# An antibody Fv against a Dam-replacing domain protein

The binder covers a surface of strands, loops and neighbouring helices on its target, a bacterial Dam-replacing domain protein. Every structure and binding verdict here comes from computation, not measurement.

Target: MLACEKTGRDSPSLRGWTVDVLNAVRRLGKSRFSLQELYESEEDLKALHPQNQNVRAKIRQQLQILRDLGLLDFISPGEYSVRN

Starting Fv: VH: QVQLQQSDAELVKPGASVKISCKASGYTFTSQAIHWVKQKPEQGLEWIGYIDPRSGEAKYNEKFKGKATLTADKSSSTAYMQLNSLTSEDSAVYFCKMVRPPYWGQGTTLTVSS VL: DIVMTQSQKFMSTSLGNRVSVTCKASQNLYDELAWFQQKPGQSPKTLIYSASTRFSGVPDRFTGSGSGTDFTLTINNVQSEDLAEYFCQQMYDSQLTFGGGTKLEIK

In silico complex, binder last:
């Protein structure tokens, strides 16, 4: 007799900062973008993460994570390219 | 193991042009920009611009627009800086560099002598 | 333009002492600052990046600290080979700017 395992289907933590910043990058619709352009999504990201007190610092941290995941390159300080 | 190897020192006359090279190795050349920096004796460091070797696009310090032209050759993993209409004010050591992680070329001394 | 200021142009110390080189930025850099060492006739060598991350091969006696607008490079147990100029660079904006440098003399 096999027991059914319960899965975590309803976790609010599945939506994280990394996905939200990636979506903000994709909404720019550009293969190359500046940090200033991404900061235009600051209010949207604040709404998704209302407890964060330094959204811009978090955005920069998440861009480093996206680079490490192979999703973008750091061309130069404050300038990024989406990686195919 | 990242290395930025620059071309040899140059001695040129006023009004000439010079092309300084920066050959990169030890990383994927197209993954980030190569920056260029000027250092005069007893003076600070001054940013000239960068070249993005993936797109071929360059960005310049306003002071160097018209003076410097930045290019890259992906097939040889080499960035180039051409300096035009040289004067004695262009005599300096020129460095290429990466910023993240920060690596420096060994420098190329340019002497413009009448 | 981001202005980087190193208020002390010269510092003098003795072997084994601890010295601190400061760098102030005209705007918040968060942790986006690097420190370099340059000896006479040589290219700059990277010591610290991201404010406190030591570059590969750099001795532990070099430490970076600070964030925002105020940054410090600390050299513990100063050695004779530390005779050099030290300068900061902001890593925040693509228009790179540099501190004016601090020359360390060793008695």
């Amino acid at each position: 007799m096999l027991a059914c395992e319960k899965t975590g289907r309803d976790s609010p933590s599945l939506r994280g900062w990394t996905v939200d910043v990636l979506n903000a990058v994709r909404r720019l619709g550009k293969s190359r973008f500046s940090l200033q352009e991404l900061y235009e999504s600051e209010e949207d990201l604040k709404a998704l993460h209302p407890q964060n007190q330094n959204v811009r610092a978090k955005i920069r941290q998440q861009l480093q994570i996206l680079r490490d995941l192979g999703l973008l390159d750091f061309i130069s300080p404050g300038e990024y390219s989406v990686r195919n | 193991q990242v290395q930025l190897q620059q071309s040899d020192a140059e001695l040129v006359k006023p009004g000439a042009s010079v092309k300084i090279s920066c050959k990169a190795s030890g990383y994927t050349f197209t993954s980030q920009a190569i920056h260029w920096v000027k250092q005069k004796p007893e003076q600070g460091l001054e940013w000239i611009g960068y070249i993005d070797p993936r797109s071929g696009e360059a960005k310049y310090n306003e002071k160097f627009k018209g003076k410097a032209t930045l290019t890259a050759d992906k097939s040889s993993s080499t960035a180039y800086m051409q300096l035009n209409s040289l004067t004695s004010e262009d005599s300096a050591v020129y460095f290429c560099k990466m910023v993240r992680p920060p690596y420096w070329g060994q420098g190329t001394t340019l002497t413009v002598s009448s | 333009d981001i202005v980087m200021t190193q208020s002390q142009k010269f510092m003098s110390t003795s072997l084994g002492n601890r010295v601190s080189v400061t760098c102030k930025a005209s705007q918040n850099l968060y942790d986006e600052l690097a420190w370099f060492q340059q000896k006479p006739g040589q290219s700059p060598k990277t010591l610290i990046y991201s404010a406190s991350t030591r570059f590969s091969g750099v001795p532990d006696r070099f430490t970076g600290s600070g964030s925002g607008t105020d940054f410090t490079l600390t050299i513990n147990n100063v050695q004779s080979e530390d005779l050099a100029e030290y300068f900061c660079q902001q890593m925040y904006d693509s228009q790179l700017t540099f501190g004016g440098g601090t020359k360390l003399e060793i008695k």

Binder residues carry H: for the heavy chain or L: for the light chain, and target residues have no prefix. Numbering is sequential along each chain. Each mutant is made from, and compared with, the best design so far, called the incumbent.

## CDR-H2 and CDR-L3

The starting design has no reliably modelled pose, so the contacts of H:D52 are unknown. Does D to F at position H:52 weaken the predicted interaction?

Prediction: Yes, it weakens it. The mutant cannot be placed reliably either, leaving no contacts to explain why.

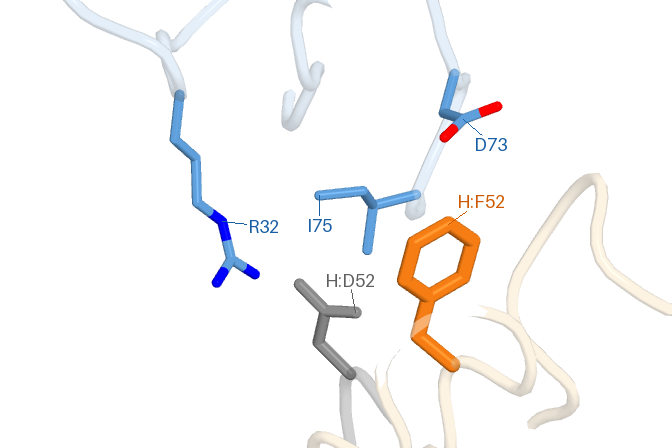
D to F at position H:52, with the old side chain gray, the new one orange, and target residues R32, D73 and I75 blue. Throughout, dashed lines are the polar contacts of just the one model drawn; the text counts only contacts that most of the models share.

The partners of L:Y92 are likewise unknown. Would you expect Y to D at position L:92 to destabilise the complex?

Prediction: No, the complex is likely stabilised, and this mutant becomes the incumbent. A credible pose emerges in which L:D92 forms a salt bridge with R60. Pairing an acid with this helical arginine probably helps anchor the light chain.

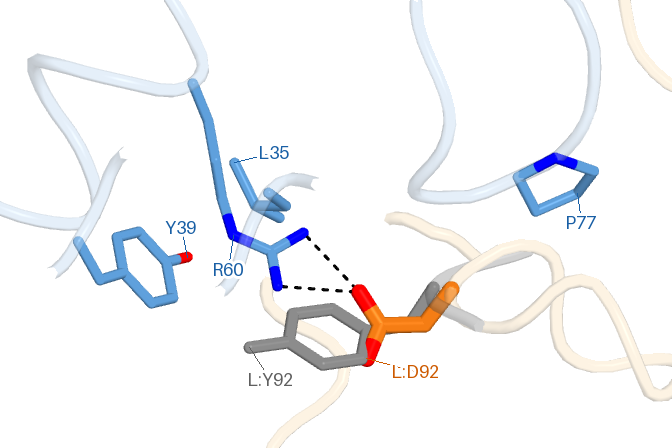
Y to D at position L:92, with target residues L35, Y39, R60 and P77.

## The heavy chain along the target's strands

H:A33, in CDR-H1, rests against I75, and their backbones share a hydrogen bond. If A to G at position H:33 were made, would modelled binding suffer?

Prediction: No, it would hold roughly steady, and the incumbent stays. Glycine keeps the backbone bond but loses the packing, suggesting that the methyl group is dispensable. Elsewhere, H:Y50 and L:S94 lose their hydrogen bonds to E79, and H:R54 nears the similarly charged R83.

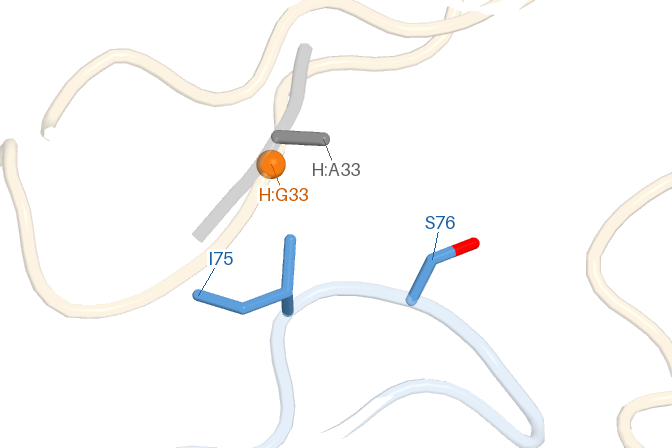
A to G at position H:33, with target residues I75 and S76.

In the incumbent, H:D52 forms a salt bridge with R32 and lies against I75. Would D to F at position H:52 now make a stronger or a weaker candidate?

Prediction: Much weaker, it seems. No dependable pose remains. Phenylalanine cannot form the salt bridge, and in this background its ring apparently offers too little in return.

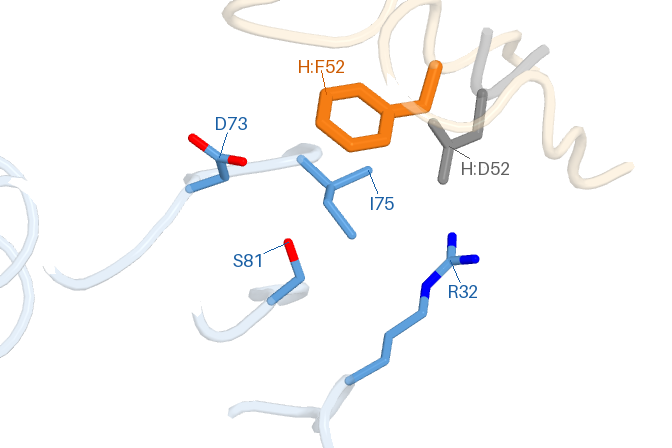
D to F at position H:52, with target residues R32, D73, I75 and S81.

H:Y50 hydrogen-bonds to R32 and E79 and touches S76. Does Y to W at position H:50 enhance predicted binding?

Prediction: No, binding is about the same, so tyrosine stays. Tryptophan packs against I75, S76 and E79 without the hydrogen bonds, and E79 also loses its polar links to H:K59 and L:S94. The broader ring may offset these losses.

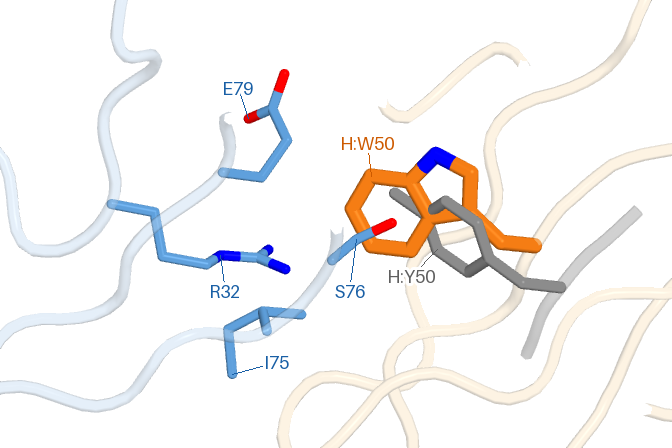
Y to W at position H:50, with target residues R32, I75, S76 and E79.

## Side chains of CDR-L3 and CDR-H2

L:D92 pairs with R60, L:D93 grazes P77, and L:S94 hydrogen-bonds to E79 and the P77 backbone. Would the binder be expected to bind better or worse after D to W at position L:92, D to F at position L:93 and S to A at position L:94?

Prediction: Far worse, apparently. The mutant has no convincing placement. Removing polar partners of R60 and E79 is a plausible cause, though no single substitution can be blamed.

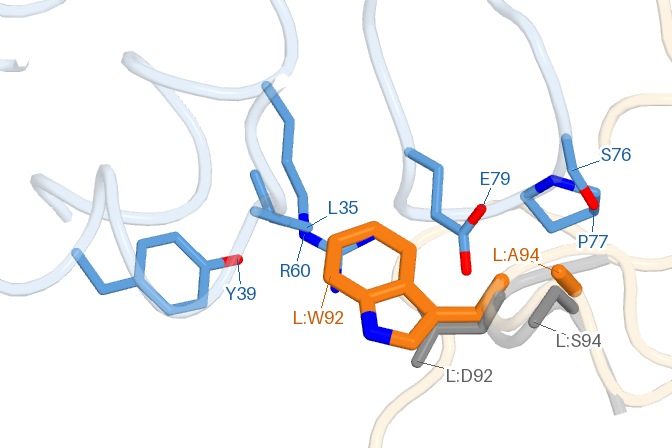
D to W at position L:92 and S to A at position L:94, overlaid on the incumbent's pose with target residues R60, P77 and E79.

H:Y50 bonds to R32 and E79, H:D52 pairs with R32, and H:R54 pairs with D73 while hydrogen-bonding to S81. Does combining Y to F at position H:50, D to L at position H:52 and R to L at position H:54 weaken the modelled interaction?

Prediction: Yes, it weakens it greatly. The pose becomes uncertain, probably because these nonpolar side chains together leave a charged patch of the target poorly matched.

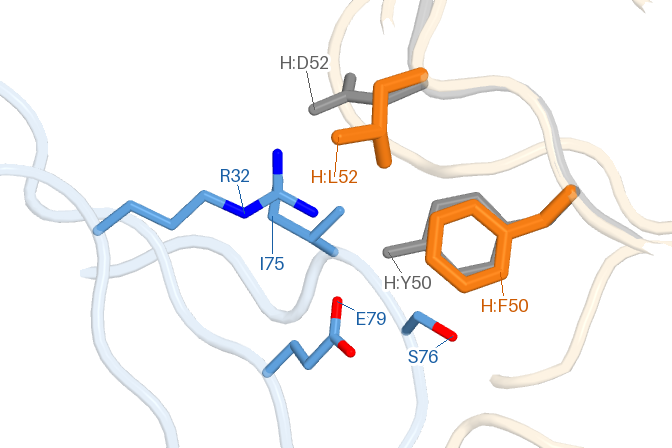
Y to F at position H:50 and D to L at position H:52, overlaid on the incumbent's pose with target residues R32, I75, S76 and E79.

L:M91 only brushes P77. Would you expect M to E at position L:91 to destabilise the complex?

Prediction: No, the complex is likely stabilised, and L:E91 joins L:D92 in the incumbent. Glutamate also just brushes P77, so its own contacts do not explain the gain. The effect may be indirect, as H:R100 gains a backbone hydrogen bond to R67.

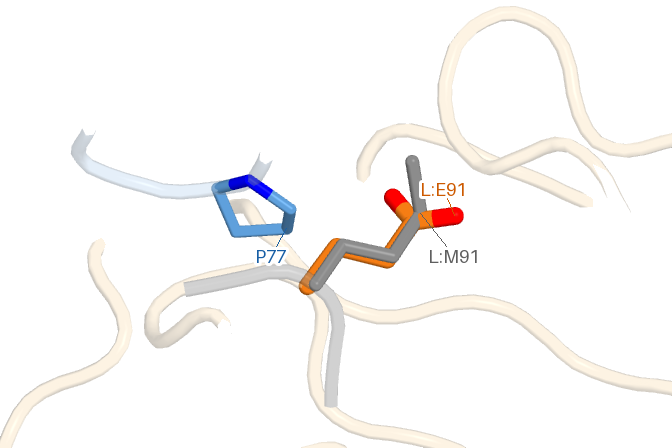
M to E at position L:91, with target residue P77.

## The heavy-chain loops around D73 to R83

H:S31 skims D73, F74 and I75. H:A33 and H:D52 both lie against I75, the former bonding to its backbone and the latter pairing with R32. If S to H at position H:31, A to G at position H:33 and D to F at position H:52 were made, would predicted binding suffer?

Prediction: No, it would actually improve, and all three are carried forward. H:H31 packs against D73 and R83, H:G33 keeps the backbone bond, and H:F52 covers I75 and S81. H:Y50 gains packing on I75 as H:Q32 loses it, and L:L96 meets P77. Since H:F52 alone fared worse in earlier backgrounds, its effect seems to depend on context. Glycine may make room for the ring, but no mutant isolates this.

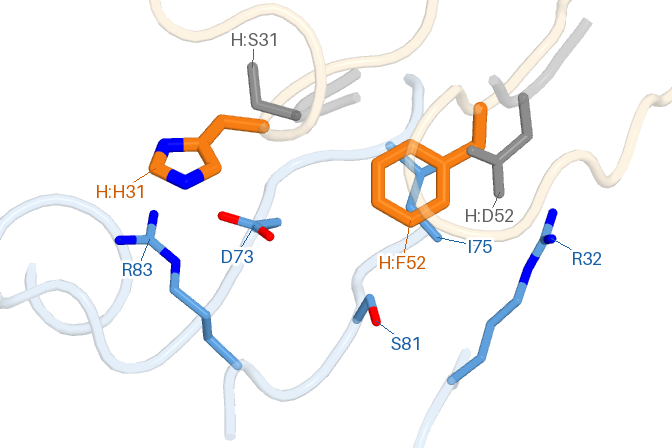
D to F at position H:52 and S to H at position H:31, with target residues R32, D73, I75, S81 and R83.

H:R54 forms a salt bridge with D73 and a hydrogen bond with S81. Would R to K at position H:54 make a stronger or a weaker candidate?

Prediction: Neither; it seems equivalent, and arginine stays. Lysine keeps the salt bridge but drops the S81 bond, suggesting that charge matters more here.

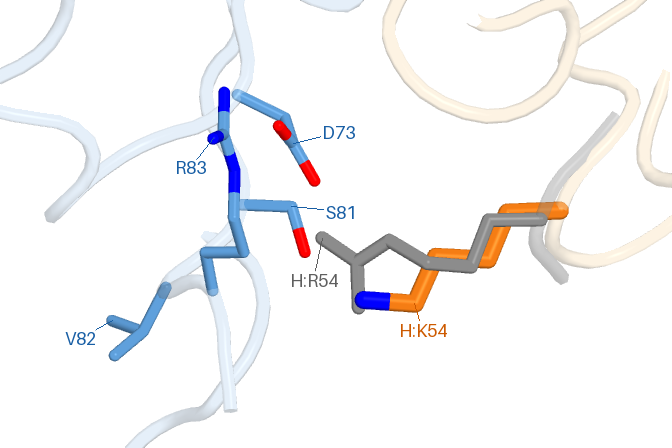
R to K at position H:54, with target residues D73, S81, V82 and R83.

H:V99, in CDR-H3, nestles against F74 and P77. Does V to W at position H:99 enhance computed binding?

Prediction: No, it sharply reduces it. Tryptophan reaches S76 and Y80 as well, but H:R100 loses its hydrogen bonds to R67 and Y80, and H:Q32 loses its packing against F74. The bulky ring probably displaces its neighbours.

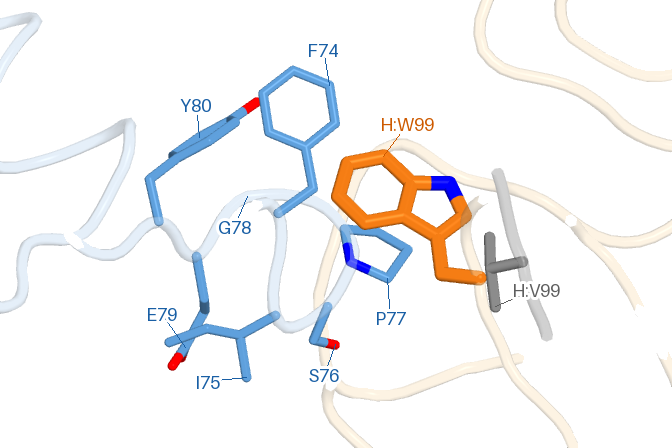
V to W at position H:99, with target residues F74, S76, P77 and Y80.

H:G33 meets I75 backbone to backbone. Would the binder be expected to bind better or worse after G to V at position H:33?

Prediction: Much worse, apparently. No trustworthy pose is found. With alanine and glycine both tolerated, branched valine is probably too large for the backbones to approach.

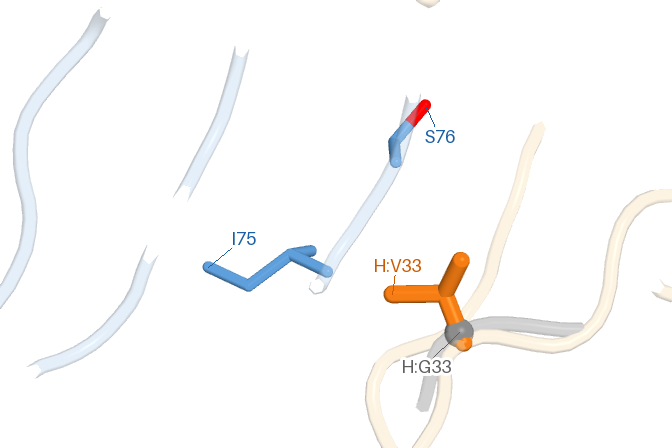
G to V at position H:33, overlaid on the incumbent's pose with target residues I75 and S76.

## Both chains around R60 and E79

H:K59 pairs with E79. In CDR-L1, L:Y30 lies against R56, A57 and R60, while L:E32 pairs with R60. Does combining K to R at position H:59, Y to S at position L:30 and E to R at position L:32 weaken the predicted interaction?

Prediction: Yes, severely. The binder no longer settles into a clear position. L:R32 may repel the target's R60, and serine offers little packing surface, but the individual effects cannot be separated.

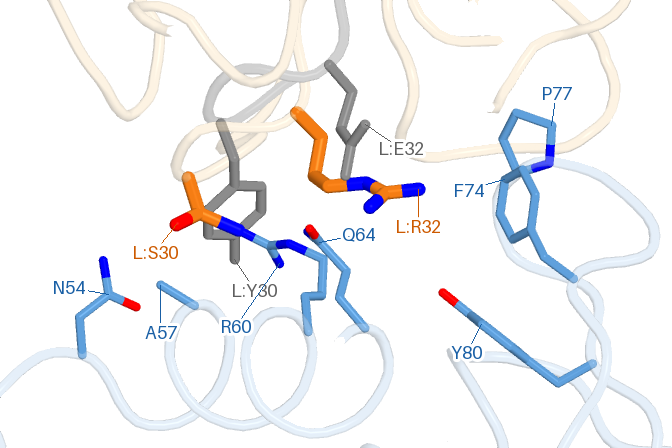
Y to S at position L:30 and E to R at position L:32, with target residues N54, A57, R60 and Q64.

H:Y50 bonds to R32 and E79, H:V99 touches F74 and P77, and L:S94 bonds to P77 and E79. Would you expect Y to E at position H:50, V to N at position H:99 and S to Y at position L:94 to destabilise the complex?

Prediction: Yes, the complex is likely much less stable. Its pose is unresolved. An acid near E79, lost nonpolar packing and crowding beside P77 could each contribute.

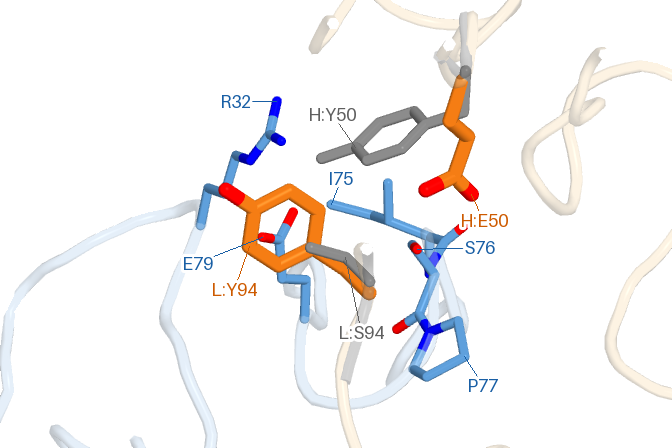
Y to E at position H:50 and S to Y at position L:94, overlaid on the incumbent's pose with target residues R32, P77 and E79.

H:H31 touches D73 and R83, L:D92 pairs with R60, and L:S94 bonds to P77 and E79. If H to S at position H:31, D to Y at position L:92 and S to A at position L:94 were made, would modelled binding suffer?

Prediction: Yes, it would suffer greatly. H:S31 makes a backbone bond with F74, L:Y92 merely grazes Q36, P77 and G78, and L:A94 keeps only the P77 backbone bond. H:F52 and H:R54 trade their S81 contacts for packing against D73, with H:R54 close to the positive R83. Losing the R60 salt bridge probably contributes, given the earlier gain from L:D92 alone.

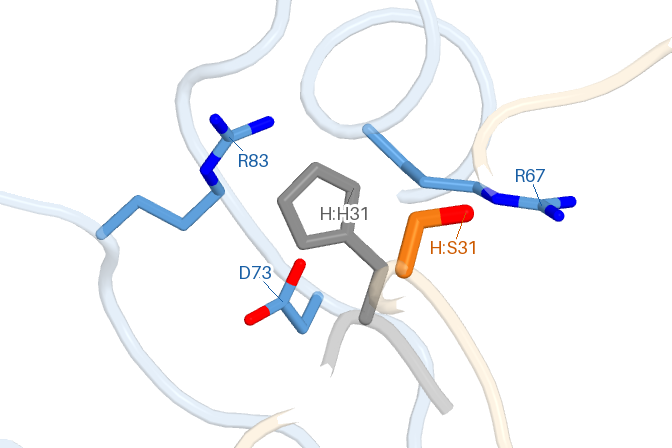
H to S at position H:31, with target residues R67, D73 and R83.

## The whole interface

The best design carries H:H31, H:G33, H:F52, L:E91 and L:D92. It is predicted to bind far better than the start, with moderate confidence in its interface.

Best design: VH: QVQLQQSDAELVKPGASVKISCKASGYTFTHQGIHWVKQKPEQGLEWIGYIFPRSGEAKYNEKFKGKATLTADKSSSTAYMQLNSLTSEDSAVYFCKMVRPPYWGQGTTLTVSS VL: DIVMTQSQKFMSTSLGNRVSVTCKASQNLYDELAWFQQKPGQSPKTLIYSASTRFSGVPDRFTGSGSGTDFTLTINNVQSEDLAEYFCQQEDDSQLTFGGGTKLEIK

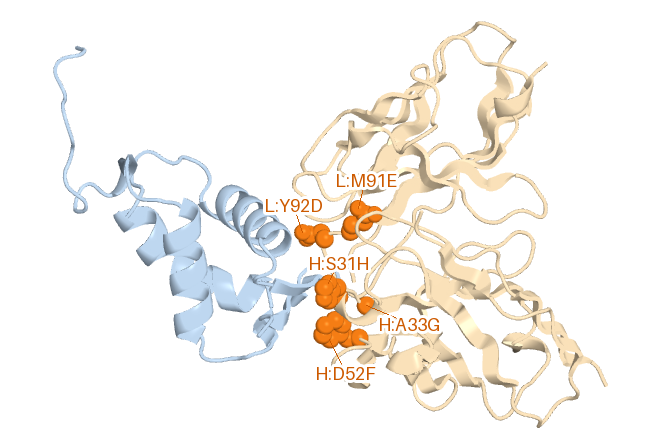
The final complex, with the target pale blue, the binder pale orange and side chains that differ from the start as orange spheres.

The predictions favor acids at L:32 and L:92 facing R60, with an aromatic L:30 along the same helix. Glutamate at L:91 also helps, for unclear reasons. On the strands, the favored design offers a positive H:54 to D73, H:K59 and L:S94 to E79, and H:E57 to R32, although several of these pairings are never tested alone.

Around F74, I75 and P77, the models prefer a tiny H:33, a compact nonpolar H:99, and tyrosine or tryptophan at H:50. Phenylalanine at H:52 appears in an improved design only alongside H:H31, H:G33 and L:E91. The predictions argue against bulk at H:33 or H:99, and against stripping several polar partners from this charged surface at once.